Minibinder variants against a Nocardia MerR family regulator

The target is a MerR family transcriptional regulator from Nocardia, or possibly one domain of it.

Target sequence: MTDGLLDIAEVADHTGLAPSALRFYEKRGLIAATGRNGLRRTYHPDILGRLALITCARGAGFTLAEIARFLRASPTDAELRTRMAEKANRLDEDIARLIRMRDSLRHASTCTHDPLVECPDFKSTFEPAAEPV

Starting binder sequence, 93 residues: SEEDEIRAEVQKARDRLKEAYEANGNYLTEAAVRKIMNDLKAWVSKHHPQISDDDLDDMVGYVVQQSAGATWAQVEAAVIDGNALLLELLAEN

The two are predicted to dock like this:
């Protein structure tokens, strides 16, 4: 594992992903081992950037199938571009909610309501939205 | 069909995760996810013994890592990922 290649434990350590998640990604075709060092799979260090992209997209709620399509997409894939735009629009809702929460927390830092959680501005941040499907 | 049975069991696991999530203030602990996913694994192992326990353990580990403390969108996507793996493994065997 000294030829610039990383074994699965090193990749896990660099990425914070459990080895089970890395094996799952490989089974799903998102990453591939470059070779083996004895019984251990080895990976090119470029995998770290790929895993960072996958982790970011997972944070946005993409499935691995969607991510796999994204990773091989050309600029001419109009259907994928539409789905990217749809995901971005859904993120706008999350961003708006987080902004309201941030503003509520800033208010709460100077608020004198007792108990603090009864502040109307604070409570409205956590009320259920009609978003879940 | 065998695919329909797997889809139904994955749907049951999803429903249990949603129930636990909502009952716990829109939050899933690692323990809750692991329990539910191990129950799914046990069902799959019993009814489809051709599917490797190692692959099932990796599925459980993945879903746990992606779901503990996560948003519901992240949890649902992880369950969909697990379902896709199970169907693929069924077709291979």
């Amino acid at each position: 594992m000294t030829d610039g290649l990383l074994d699965i434990a090193e990749v896990a350590d660099h990425t914070g992903l459990a080895p089970s998640a890395l094996r799952f990604y490989e089974k799903r075709g998102l990453i591939a081992a470059t070779g083996r060092n004895g019984l251990r799979r080895t990976y090119h260090p470029d995998i770290l950037g790929r895993l960072a992209l996958i982790t970011c997209a997972r944070g946005a709620g993409f499935t691995l199938a969607e991510i796999a399509r994204f990773l091989r997409a050309s600029p001419t894939d109009a259907e994928l571009r539409t789905r990217m735009a749809e995901k971005a629009n859904r993120l706008d809702e999350d961003i708006a909610r987080l902004i309201r929460m941030r503003d509520s927390l800033r208010h709460a830092s100077t608020c004198t309501h007792d108990p603090l959680v009864e502040c109307p501005d604070f409570k409205s941040t956590f009320e259920p939205a009609a978003e879940p499907v | 069909s065998e695919e329909d049975e797997i889809r139904a069991e994955v749907q049951k696991a999803r429903d249990r995760l949603k129930e636990a999530y909502e009952a716990n203030g829109n939050y899933l602990t690692e323990a809750a996810v692991r329990k539910i996913m191990n129950d799914l694994k046990a069902w799959v192992s019993k009814h489809h013994p051709q599917i490797s326990d190692d692959d099932l353990d990796d599925m459980v580990g993945y879903v746990v890592q992606q779901s503990a403390g996560a948003t519901w969108a992240q949890v649902e996507a992880a369950v969909i990922d697990g379902n896709a793996l199970l169907l693929e493994l069924l077709a291979e065997n």

The site is built mainly from two stretches of the target. One runs from a loop at Gly16 to Ala18 into a helix bearing aromatic Phe24 and Tyr25 and positively charged Arg23, Lys27 and Arg28. The other runs from Arg58 and Gly59 through a loop containing Thr63 to Leu64 and Ala65. The binder faces this surface with its third and fourth helices.

All structures and outcomes here are computed predictions, untested by experiment. Each design carries one mutation and is compared with its parent, the best design up to that point.

1. Would mutating the binder's Gln66 to Trp tighten or loosen its grip on the target? Likely neither, as predicted binding is about the same, and the parent stays. In helix 3, Gln66 lies against the target's Arg58 and hydrogen bonds to it. Trp still leans on Arg58, adds contact with Thr55 and hydrogen bonds to Tyr25 instead, while the binder's Gln65 gains contact with the target's Ala21. The gains and the loss may simply cancel.

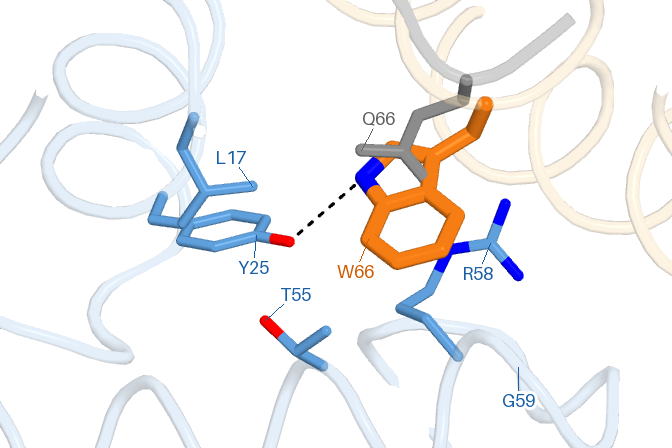
Gln66 to Trp, with the old side chain in gray, the new one in orange and target residues, including Tyr25, Thr55 and Arg58, in blue. Dashes in these pictures mark polar contacts in a single prediction; only those that persist from model to model count as bonds in the text.

2. How would you characterise the impact of the binder mutation Arg14 to Trp on the bound state? The modelled bound state is essentially unaltered, and Arg14 is kept. This position is in helix 1, and neither side chain makes lasting contact with the target, which probably explains why so different a residue matters so little.

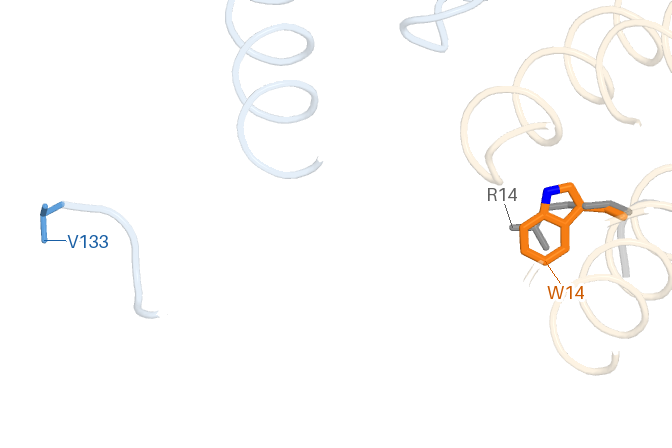
Arg14 to Trp, shown with the target's Val133.

3. True or false: the binder with Asp58 mutated to Gln binds about as well as its parent? False; it is predicted to bind worse and is dropped. Asp58, in helix 3, rests against the target's Arg23 and forms a salt bridge with it. The variant cannot be placed reliably on the target, so its contacts are unknown. Gln is polar but neutral, suggesting that the negative charge matters here.

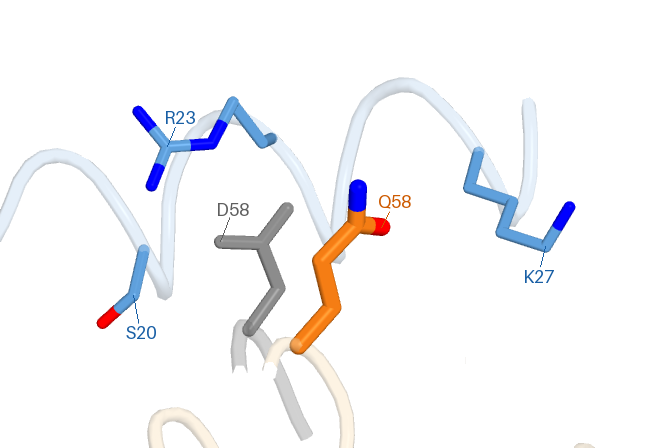
Asp58 to Gln, with the target's Ser20, Arg23 and Lys27.

4. Which word fits binding after the binder's Tyr62 is mutated to Pro, stronger or weaker? Weaker, by a large predicted margin, so Tyr62 stays. Its ring sits among the target's Ala21, Phe24 and Tyr25, and it hydrogen bonds to Arg58. With Pro, no dependable bound arrangement emerges. Pro lacks both the aromatic ring and the backbone hydrogen that a helix uses for bonding, so lost contacts and a distorted helix 3 could each contribute.

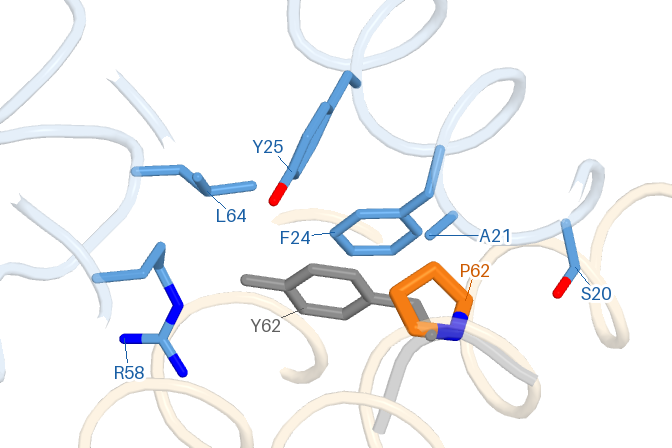
Tyr62 to Pro, laid onto the parent's pose, with target residues including Ala21, Phe24, Tyr25 and Arg58.

5. Where does the binder with Ala84 mutated to Gln stand relative to the parent? Level with it in predicted binding, and the mutation is not kept. Ala84, in helix 4, only grazes the target's Arg28, and Gln does no more. The longer side chain apparently finds nothing useful to hold.

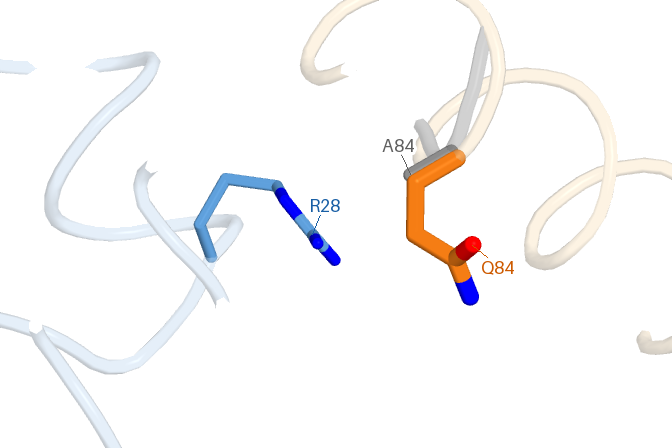
Ala84 to Gln, with the target's Arg28.

6. Would mutating the binder's Ala73 to Gln tighten or loosen the grip? Probably neither; the computed result is about the same, and Ala73 remains. This helix 4 residue scarcely reaches the target's Gly61, whereas Gln extends to the target's Arg90, lying against it and forming a hydrogen bond. The new contacts bring no evident benefit, perhaps because ordering a flexible side chain and displacing its water cost as much as the bond returns.

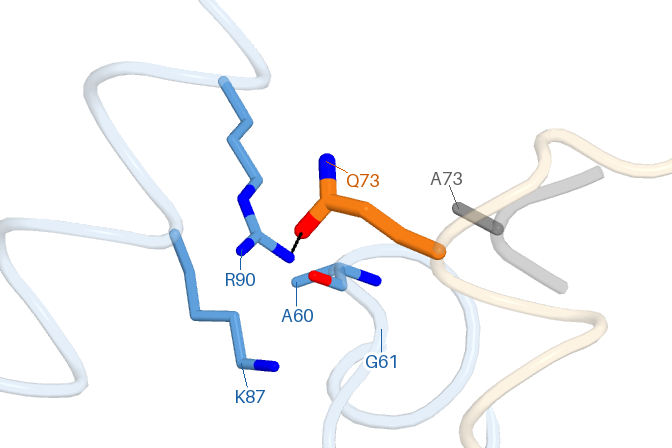
Ala73 to Gln, with target residues including Gly61 and Arg90.

7. What does mutating the binder's Ala78 to Pro do to the bound state? It is predicted to destabilise it greatly, and the parent stands. Ala78 makes only glancing contact with the target's Arg58, so there is little direct interaction to lose, yet the variant has no trustworthy placement. A likely cause is that Pro disrupts helix 4 between the binder's Ala77 and Asp81, both of which contact the target.

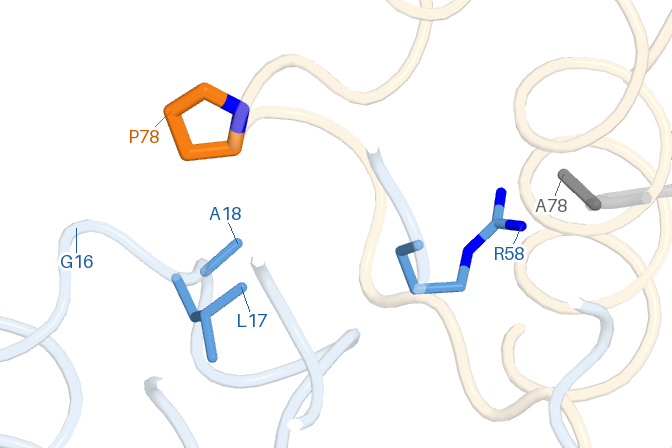
Ala78 to Pro, laid onto the parent's pose, with the target's Gly16, Leu17, Ala18 and Arg58.

8. The binder with Ala77 mutated to Asp binds about as well as the parent: true or false? False; predicted binding is worse, so Ala77 is retained. Its methyl group, on helix 4, fits against Thr63 in a target loop. How the Asp variant sits on the target is uncertain. A larger, charged group may be hard to accommodate in this close contact, even on a site rich in positive residues.

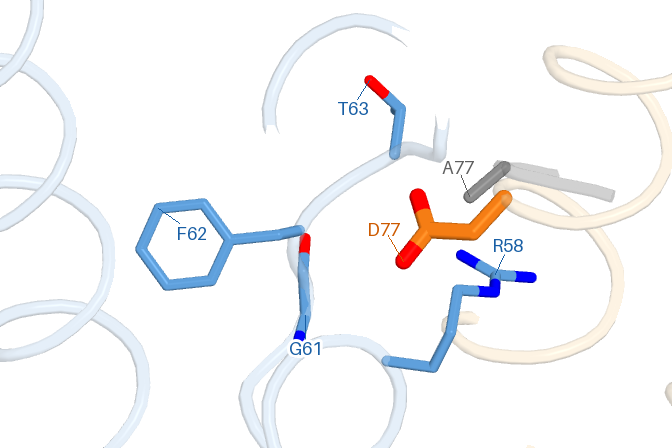
Ala77 to Asp, with the target's Arg58, Gly61, Phe62 and Thr63.

9. Is binding stronger or weaker when the binder's Glu88 is mutated to Gln? Stronger in the prediction, and this design becomes the parent. Glu88, in helix 4, forms a salt bridge with the target's Arg28. Gln hydrogen bonds to Arg28 and also to the backbone of the target's Lys27. Elsewhere, binder Asp58 gains contact with target Ser20, and binder Asp81 gains a salt bridge with target Arg58. An amide can donate hydrogen bonds as well as accept them, which may let it seat the helix better than a carboxylate does.

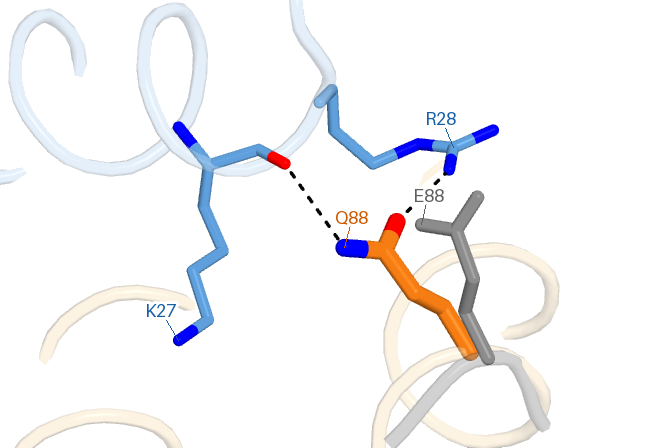
Glu88 to Gln, with the target's Lys27 and Arg28.

10. Where does mutating the binder's Tyr62 to Trp leave it relative to the parent? Behind in predicted binding, and the mutation is discarded. In this parent, Tyr62 touches the target's Ala21, Phe24, Tyr25 and Leu64 and hydrogen bonds to Arg58. Trp touches all of these but makes no such bond, and the binder's Gln66 stops resting against Arg58. Together with the Pro result, this suggests that the position depends on Tyr's particular shape and hydroxyl group.

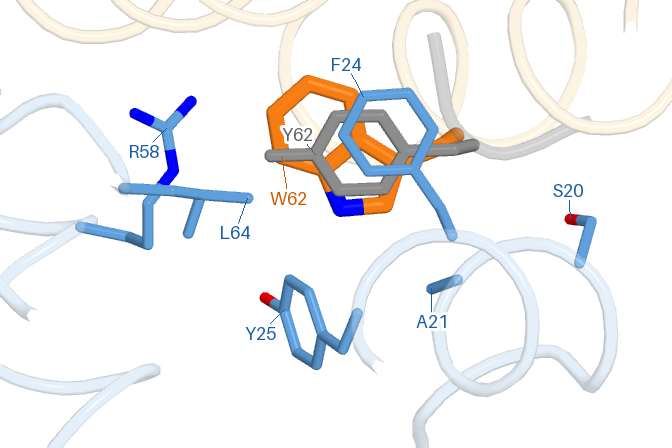
Tyr62 to Trp, with target residues including Phe24, Tyr25, Arg58 and Leu64.

11. Would mutating the binder's Gln66 to Met tighten or loosen the grip? Tighten it, the prediction says, and this design, which also carries Gln88, becomes the parent. Met gives up the hydrogen bond to the target's Arg58 but still lies against that residue, while binder Gln65 loses its nonpolar contact with target Ala18. These contacts alone do not explain the gain. A slim, flexible, nonpolar chain may suit the hydrocarbon part of Arg58 in a way that bulky Trp does not.

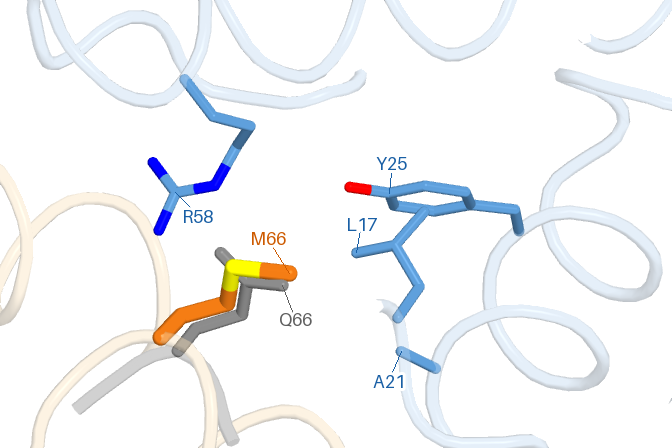
Gln66 to Met, with the target's Leu17, Ala21, Tyr25 and Arg58.

12. How does the bound state respond when the binder's Ala84 is mutated to Glu? Its computed stability is about the same, so the parent is unchanged. A salt bridge with the target's Arg28 might seem possible, but Glu, like Ala and Gln, merely brushes that residue. An opposite charge nearby does not guarantee a pairing.

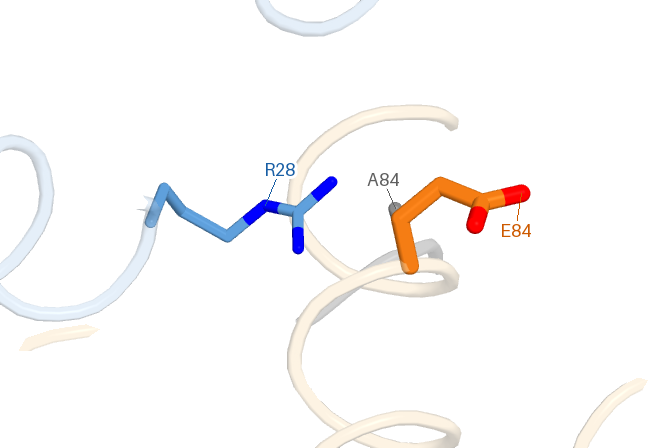
Ala84 to Glu, with the target's Arg28.

13. True or false: mutating the binder's Asp81 to Trp leaves binding about equal to the parent's? False; the variant is predicted to bind far worse and is set aside. From helix 4, Asp81 nestles against the target's Phe24, Thr63 and Leu64 and hydrogen bonds to the Leu64 backbone. The Trp complex is too uncertain to read. Trp probably cannot fit this space or replace the carboxylate as a hydrogen bond acceptor.

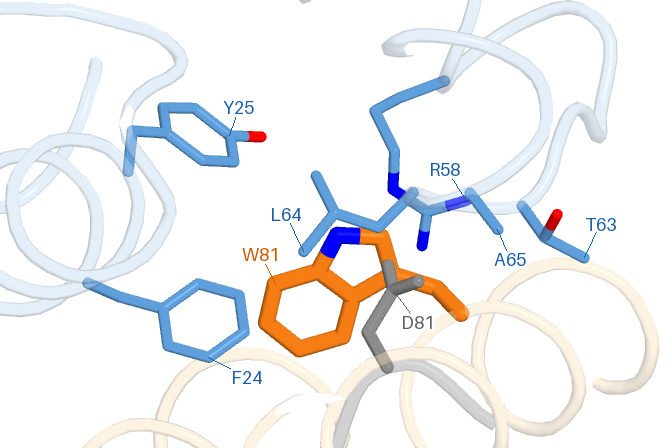
Asp81 to Trp, with target residues including Phe24, Thr63 and Leu64.

14. Which describes binding after the binder's Gln74 is mutated to Asn, stronger or weaker? Neither; it is predicted to be about equal, and Gln74 stays. Both versions of this helix 4 residue hydrogen bond to the target's Arg58 through their own backbone. Gln also touches the target's Gly59 and bonds to its backbone, whereas the shorter Asn bonds to the backbone of Gly61. One partner seems to substitute for the other.

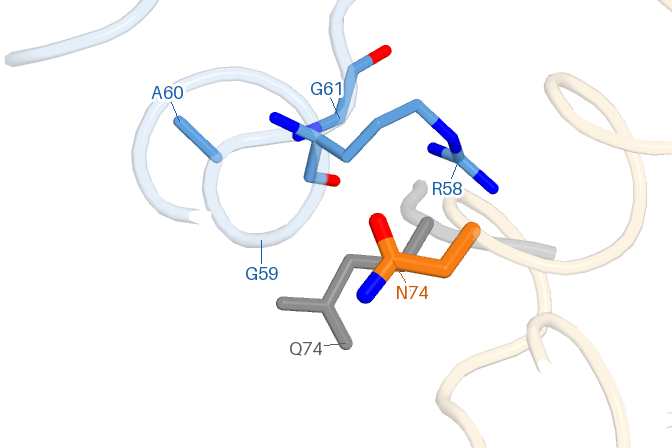
Gln74 to Asn, with the target's Arg58, Gly59, Ala60 and Gly61.

15. Where does the binder with Gly82 mutated to Tyr stand against the parent? About level in modelled binding, and the mutation is not carried forward. Gly82, in helix 4, hardly meets the target's Phe24, and Tyr engages it no further despite its ring. The binder's Asp55 gains close contact with the target's Lys27, apparently to little effect.

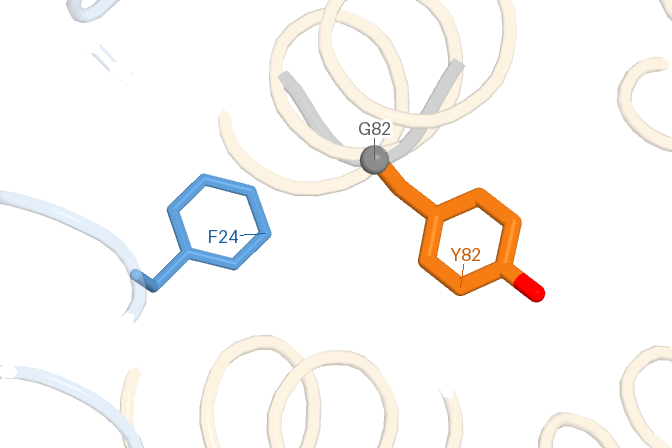
Gly82 to Tyr, with the target's Phe24.

16. Would mutating the binder's Gln65 to Ile tighten or loosen the grip? Loosen it greatly, according to the prediction, so Gln65 is kept. From helix 3, Gln65 hydrogen bonds to the target's backbone at Gly16 and Ala18 and lies against Leu17. Ile only touches Ala18. Contacts also disappear between binder Asp58 and target Ser20, binder Tyr62 and target Leu64, and binder Met66 and target Arg58. The Ile side chain cannot hydrogen bond, and losing this anchor may unsettle much of the helix's contact face.

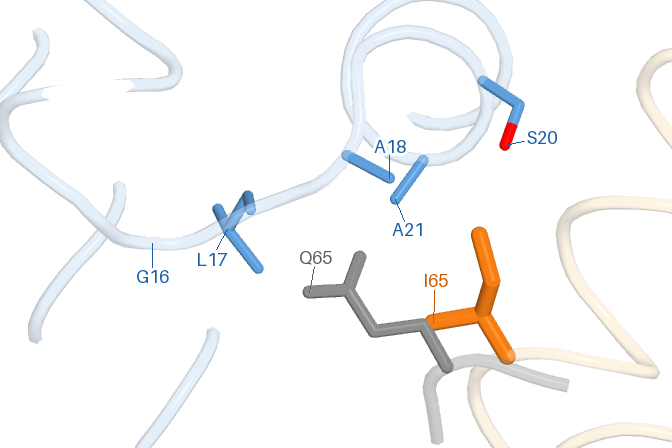
Gln65 to Ile, with target residues including Gly16, Leu17 and Ala18.

The best overall is design 11, which combines Glu88 to Gln with Gln66 to Met. It is predicted to bind far better than the starting binder, and its interface is modelled with confidence.

Final binder sequence: SEEDEIRAEVQKARDRLKEAYEANGNYLTEAAVRKIMNDLKAWVSKHHPQISDDDLDDMVGYVVQMSAGATWAQVEAAVIDGNALLLQLLAEN

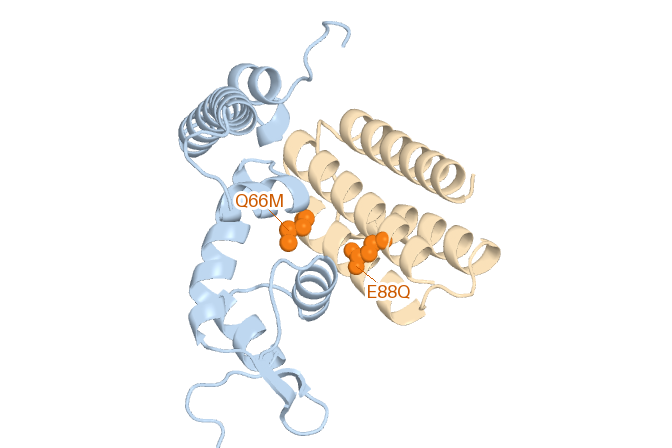
The whole final complex, with the target in pale blue, the binder in pale orange and the binder's Met66 and Gln88 side chains as orange spheres.

The predictions favor a binder whose helix 3 offers a negative charge at position 58 for the target's Arg23, Tyr at 62 for the patch around Phe24, Tyr25 and Arg58, and Gln at 65 for the backbone of the Gly16 to Ala18 loop. At 66, flexible, nonpolar Met is preferred to Gln. On helix 4, they favor small Ala at 77 against the target's Thr63, compact Asp at 81 for the Leu64 backbone, and neutral Gln at 88 for Arg28 and the Lys27 backbone. The binder's Asp55, Met59, Ile80 and Leu85 also line the interface, but no design tests them.

Binder positions 14, 73, 74, 82 and 84 accept the substitutions tried without predicted gain. The changes most disfavored are Pro at 62 or 78 within the contacting helices, Ile at 65 and bulky Trp at 81. Removing the charge at 58, adding one at 77 and exchanging Tyr62 for Trp carry smaller but clear predicted costs.